Target, a DUF6794 domain-containing protein from a Methylobacteriaceae bacterium: MMESEARFEIEELVEKLTPEDRKLLRDMSESELIQLHLGYGMWLRNQFRRGELPHLFKSCSARIRSEDRSFDAISTVAIREIWLHIRAAR

Starting nanobody, numbered sequentially along its chain: QVQLQESGGGLVQAGGSLRLSCAASGNTLSRSRMGWYRQAPGKEREFVAAISSLGSTDYADSVKGRFTISRDNAKNTVYLQMNSLKPEDTAVYYCASALGLYWGQGTQVTVSS

In silico complex, binder last:
């Protein structure tokens, strides 16, 4: 479960996506999310490095199951959480 | 399928300017988030700038105040105006759309000291 502050940050991110981008993300399978690593994922890592999205960063950092705490690992979790949020919305 | 074509790269002296263009076919750029990324030899690709469908922009800290992303929806084109260029800006510059699902082939920018 995502904290309310982190969920709010996800909602703001999703609101800034176009309807077309939301549909593309919603239609992706979990295994396809790696394709976003060098685009949207890189943008997210930049936001995290700048101290933007601090609650999402903290929440995703806490969810990593491995010792890898890199921005790559954190953004991978963040992309999955954003993806799950979009798919749950009706 | 989306096809992206970058242009406008080249050799420029430090302090100079270049404008990159990214022309798209096969999609509606006015409805997509667009971005510029770059990759120097031996380095990982990095984020440079992004523009939303509504025109809001974001920049990497290393280029803020020097680079400007813009779009012309009538021409299906995104631009990157690069001013006050530094040798560390030397890279292949890539245009990307649809959250990074579609990429251009890249255009070389070389900034000499």
């Amino acid at each position: 479960m995502m904290e309310s502050e982190a969920r709010f940050e996800i909602e703001e991110l999703v609101e800034k996506l176009t309807p077309e981008d939301r549909k593309l993300l919603r239609d992706m399978s979990e295994s396809e999310l790696i394709q976003l690593h060098l685009g949207y994922g890189m943008w997210l890592r930049n936001q995290f490095r700048r101290g933007e999205l601090p609650h999402l960063f903290k929440s995703c950092s806490a969810r990593i199951r491995s010792e890898d705490r890199s921005f790559d690992a954190i953004s991978t979790v963040a992309i999955r959480e954003i993806w799950l949020h979009i798919r749950a919305a009706r | 399928q989306v096809q992206l074509q970058e242009s406008g790269g080249g050799l420029v002296q430090a302090g100079g300017s270049l404008r990159l263009s990214c022309a798209a076919s096969g999609n509606t750029l006015s409805r997509s988030r667009m971005g510029w990324y770059r990759q120097a030899p031996g380095k990982e690709r990095e984020f440079v700038a992004a523009i939303s469908s509504l025109g809001s922009t974001d920049y990497a800290d290393s280029v803020k105040g020097r680079f400007t992303i813009s779009r012309d929806n009538a021409k299906n084109t995104v631009y990157l105006q690069m001013n006050s260029l530094k040798p560390e800006d030397t890279a292949v510059y890539y245009c990307a759309s649809a959250l990074g699902l579609y990429w251009g082939q890249g255009t070389q920018v070389t900034v000499s000291s």

Nothing here is measured; all structures and effects on binding are computed by a model.

## Mutant 1: R31G+Y59L

R31G+Y59L leaves predicted binding essentially unchanged. The mutations remove a charge from CDR1 and an aromatic ring from CDR2, but the model places neither version reliably on the target, so there are no contacts to compare. The starting nanobody remains the parent.

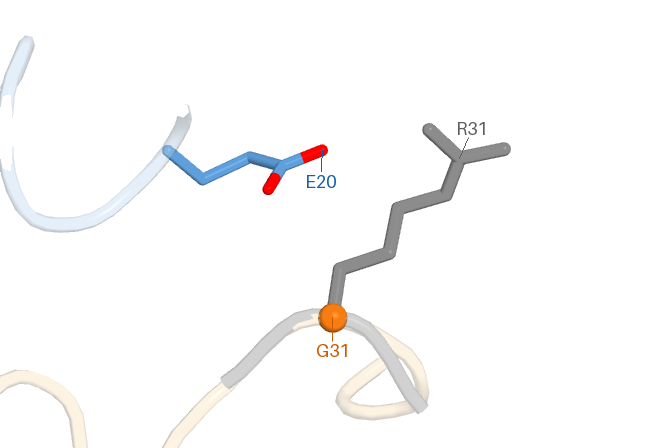
R31G beside target E20, with the old side chain gray, the new one orange and target residues blue. The close-ups each come from a single predicted structure, whose polar contacts are dashed; the discussion ignores those that don't recur across predictions.

## Mutant 2: D58A+L99V

With D58A+L99V, predicted binding is weaker. Both side chains get shorter, one in CDR2 and one in CDR3. The complex is still uncertain, so contacts cannot explain the loss.

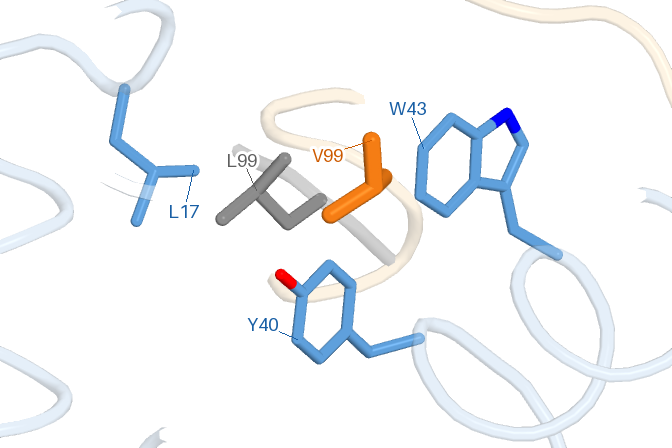
L99V near target L17, Y40 and W43, with the parent overlaid on the mutant's pose.

## Mutant 3: S52D+L99F

S52D+L99F brings a large predicted gain and becomes the parent. The nanobody now settles into a defined position. In CDR3, F99 lies against target L17, D21, L25 and Y40, and its backbone hydrogen-bonds to that of Y40. In CDR2, D52 rests against target K16. An aromatic ring plausibly fills this mostly hydrophobic patch better than leucine, and an acid suits the lysine, but neither mutation is tested alone.

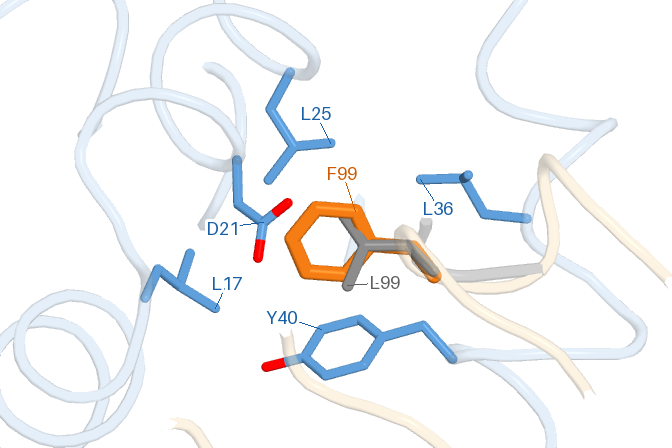
L99F among target L17, D21, L25, L36 and Y40.

## Mutant 4: F99V+Y102R

F99V+Y102R is far less likely to bind, by the model, and no longer has a reliable placement. The parent's F99 makes broad contact, whereas its CDR3 neighbor Y102 only grazes target L24. Losing the F99 ring is therefore the likelier cause, though the added positive charge may contribute.

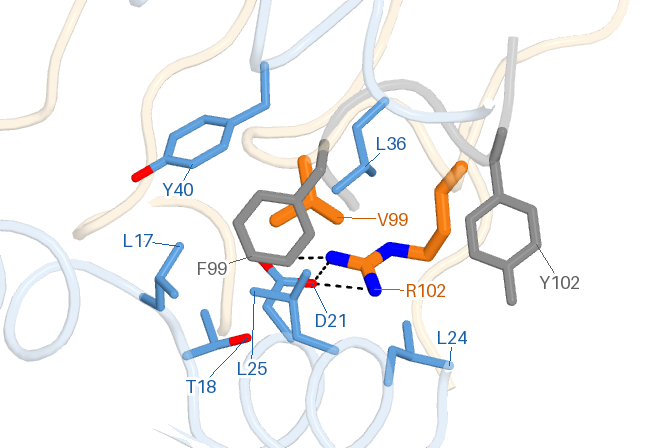
F99V+Y102R with target L17, D21, L24, L25, L36 and Y40.

## Mutant 5: R33Y+L101N

Predicted binding is reduced for R33Y+L101N. In CDR1, Y33 keeps the arginine's contacts with target Y40 and W43 and adds L17. In CDR3, L101 reaches target L24, M28, Q35 and L36, but the polar N101 retains only Q35. The binder also loses D52's contact with target K16 and F99's backbone bond to target Y40. These losses may outweigh anything the tyrosine adds.

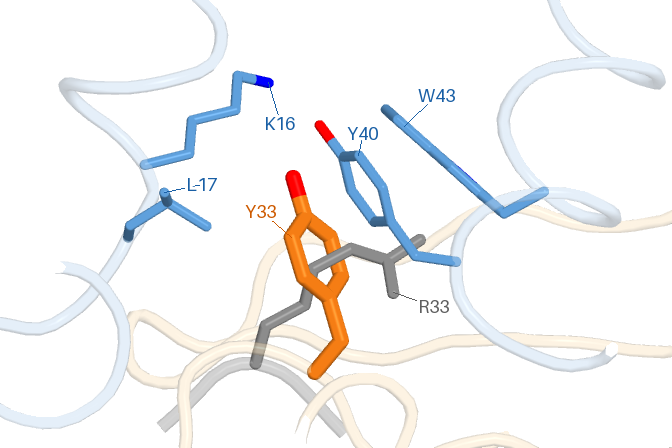
R33Y beside target K16, L17, Y40 and W43.

## Mutant 6: S56E+Y102L

S56E+Y102L is predicted to bind more tightly, and both mutations are kept. In CDR2, S56 has no lasting contact, while the longer, acidic E56 forms a salt bridge with target K16. L102 gives up the tyrosine's light touch on target L24, and framework F47 loses contact with target M42. The salt bridge is the probable source of the gain, although the pair is not separated.

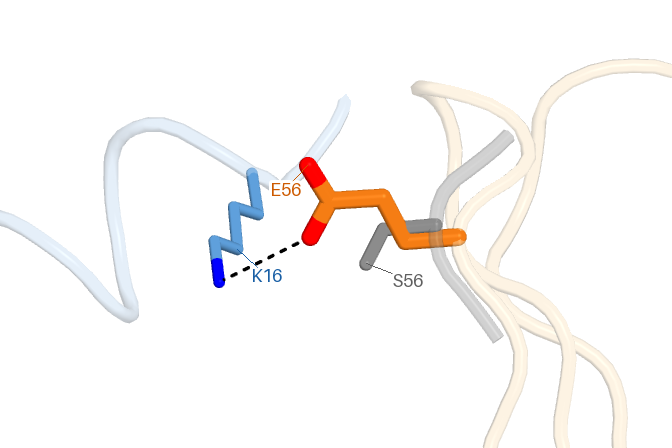
S56E next to target K16.

## Mutant 7: F99W

F99W causes a large predicted loss. The parent's phenylalanine sits among target L17, D21, L25, L36 and Y40; with tryptophan, the model finds no convincing complex. Both are aromatic, so the larger ring's size or shape is probably the difficulty.

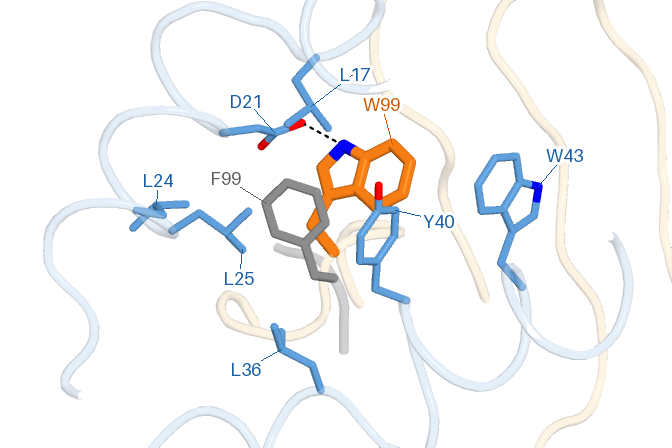
F99W among target L17, D21, L24, L25, L36, Y40 and W43.

## Mutant 8: R33M+L54Q+F99W

R33M+L54Q+F99W is predicted to bind more weakly than the parent. Here W99 does find a place, keeping target L17, L25 and the backbone bond to Y40, but missing D21 and L36. Binder M33 still meets target Y40 and W43 but lacks R33's backbone hydrogen bond to target D21. In CDR2, Q54 only brushes target E15 and K16. The drop is smaller than with F99W alone, so the accompanying mutations seem to help accommodate tryptophan.

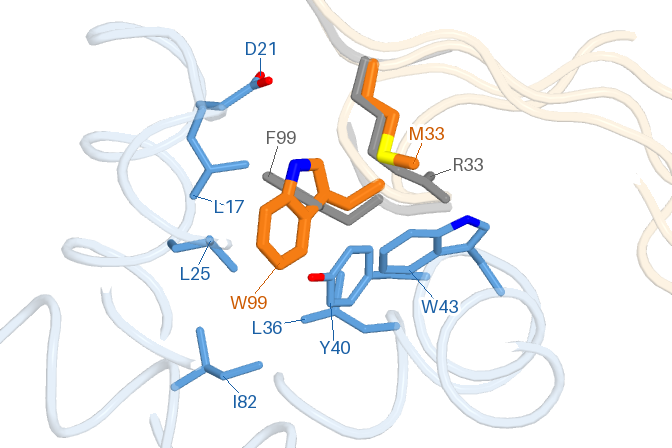
R33M+F99W with target L17, D21, L25, L36, Y40 and W43.

## Mutant 9: S53K+L54Y

With S53K+L54Y, predicted binding is much weaker. In CDR2, S53 hydrogen-bonds to the backbone of target K16. K53 bonds to the backbone of target L17 instead and lies along K16 to T18, bringing its charge near target R22. Binder Y54 stays peripheral. Elsewhere, binder R31 gains a salt bridge with target E20, but S32 and R33 lose their hydrogen bonds to target D21, and F99 loses target L36. Charge repulsion and a disturbed CDR1 could both contribute.

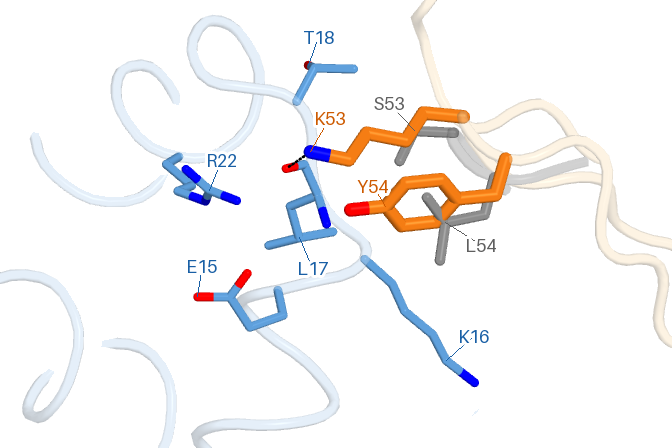
S53K+L54Y near target E15, K16, L17, T18 and R22.

## Mutant 10: S53I

S53I alone sharply reduces predicted binding. Isoleucine touches target K16 but has no hydroxyl to bond to its backbone, and binder R33 loses its backbone bond to target D21. Renewed contact between binder F47 and target M42 does not compensate. This parent appears to depend on those hydrogen bonds.

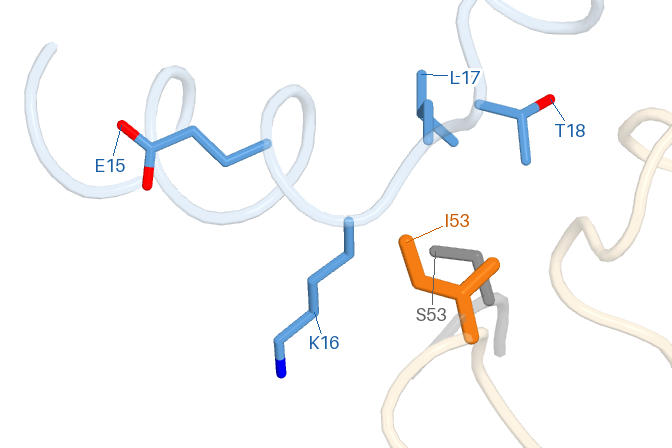
S53I beside target E15, K16, L17 and T18.

## Mutant 11: S32W+F99Y

The model makes S32W+F99Y far less likely to bind and cannot place it with confidence. In CDR1, a bulky ring replaces the serine that hydrogen-bonds to target D21, while Y99 adds a hydroxyl to a ring that had mostly nonpolar surroundings. Either could disrupt the fit.

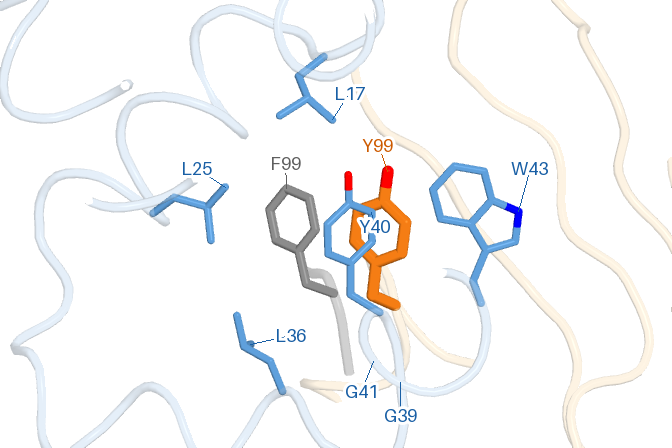
F99Y overlaid on the parent's pose, near target L17, L25, L36, Y40 and W43.

## Mutant 12: L54D

L54D gives a large predicted loss, with no dependable placement. The parent's L54 only skims target K16, so its contacts do not explain the result. One possibility is that another acid is unfavorable near binder D52 and E56 and target E15.

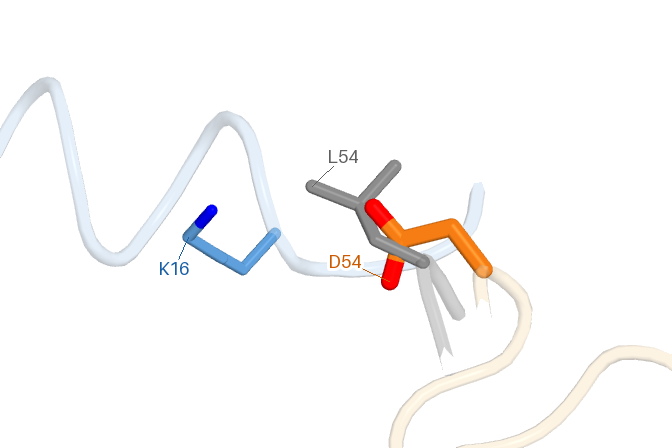
L54D next to target K16.

## Mutant 13: R33F+S53I+A98V

Predicted binding is improved by R33F+S53I+A98V, which becomes the parent. In CDR3, A98 hardly reaches target L24 and L36, whereas V98 sits against target Y40 and W43 and takes over the backbone bond to Y40 from binder F99. Binder F33 contacts target W43, and the CDR1 hydrogen bonds to target D21 disappear. Binder I53 touches target K16, which gains a salt bridge with binder D52. Framework F47 regains target M42, and binder Y59's backbone bond moves from target R50 to N46.

S53I, costly alone, is thus tolerated here. Tighter hydrophobic packing around target W43 may make the earlier hydrogen bonds dispensable, but no single mutation can be credited.

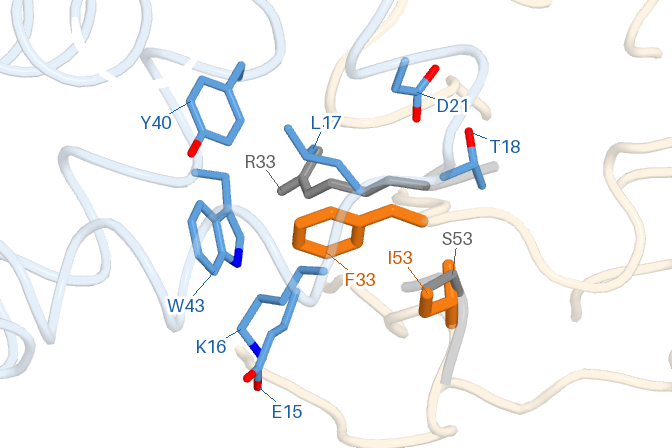
R33F+S53I with target K16, L17, D21, Y40 and W43.

## Mutant 14: D58G+L101I

D58G+L101I is predicted to bind much more weakly. Glycine removes the hydrogen bond from binder D58 to target W43 and may loosen CDR2. Binder I101 contacts target L24 instead of Q35, and framework R45 loses target M42. Either mutation could account for the drop.

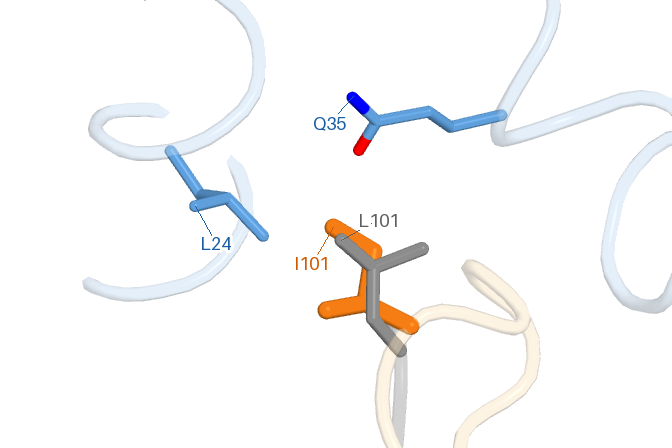
L101I near target L24 and Q35.

## Mutant 15: I53V+F99Y

For I53V+F99Y, predicted binding is greatly reduced. Binder V53 still touches target K16. Y99 gains a hydrogen bond to target D21 but loses L17 and Y40, and binder Y59's backbone bond returns from target N46 to R50. Satisfying the hydroxyl may pull the ring away from its hydrophobic partners, though a cost from I53V cannot be excluded.

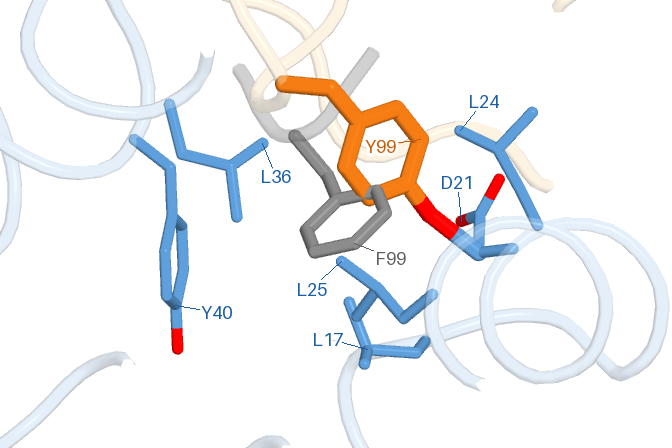
F99Y among target L17, D21, L24, L25, L36 and Y40.

## Mutant 16: D58S

With D58S, predicted binding is stronger, and the mutation is kept. Serine hydrogen-bonds to target W43 just as aspartate does, so the contacts alone do not explain the gain. A small neutral group may be easier to bury beside tryptophan than a charged one.

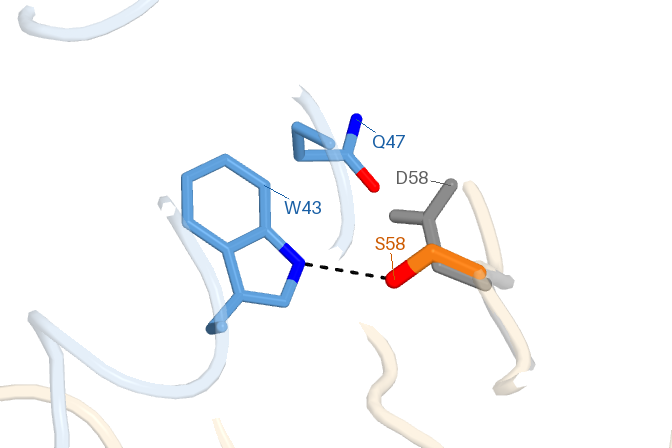
D58S beside target W43 and Q47.

## The resulting design

The best design overall carries R33F+S52D+S53I+S56E+D58S+A98V+L99F+Y102L and is predicted to bind far more tightly than the starting nanobody.

Its sequence: QVQLQESGGGLVQAGGSLRLSCAASGNTLSRSFMGWYRQAPGKEREFVAAIDILGETSYADSVKGRFTISRDNAKNTVYLQMNSLKPEDTAVYYCASVFGLLWGQGTQVTVSS

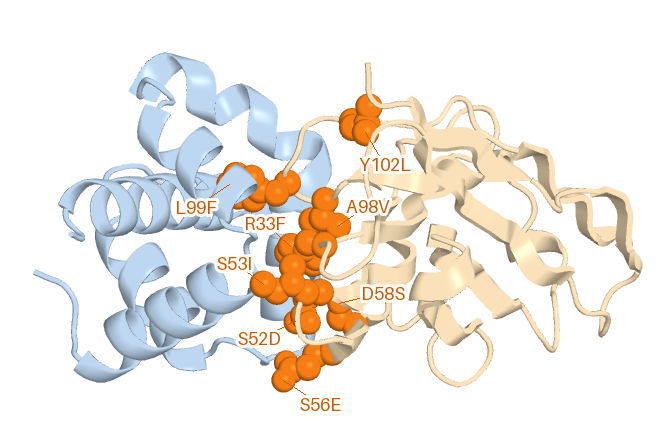
The final complex, with the target pale blue, the binder pale orange and side chains that differ from the start as orange spheres.

## What this target wants

The predictions favor a hydrophobic center on the target's helical surface. Binder F99 covers target L17, D21, L24, L25, L36 and Y40. Binder V98 and F33 meet target Y40 and W43, with V98 also supplying a backbone hydrogen bond, and binder L101 contacts target Q35 and L36. Framework Y37, R45, F47 and W103 extend the interface around target G39 and M42.

Around this center, the model favors matched polar groups: acids at binder positions 52 and 56 for target K16, and a small, neutral hydrogen-bonding residue at 58 for target W43. Framework D61 pairs with target R50.

The predictions argue against replacing binder F99: designs with leucine, valine, tryptophan or tyrosine there all fare worse, although only tryptophan is tested alone. They also disfavor aspartate at binder 54 and, on the evidence of paired mutations, lysine at 53, tryptophan at 32, glycine or alanine at 58, and asparagine or isoleucine at 101. Position 53 depends on context, with isoleucine tolerated only alongside R33F+A98V.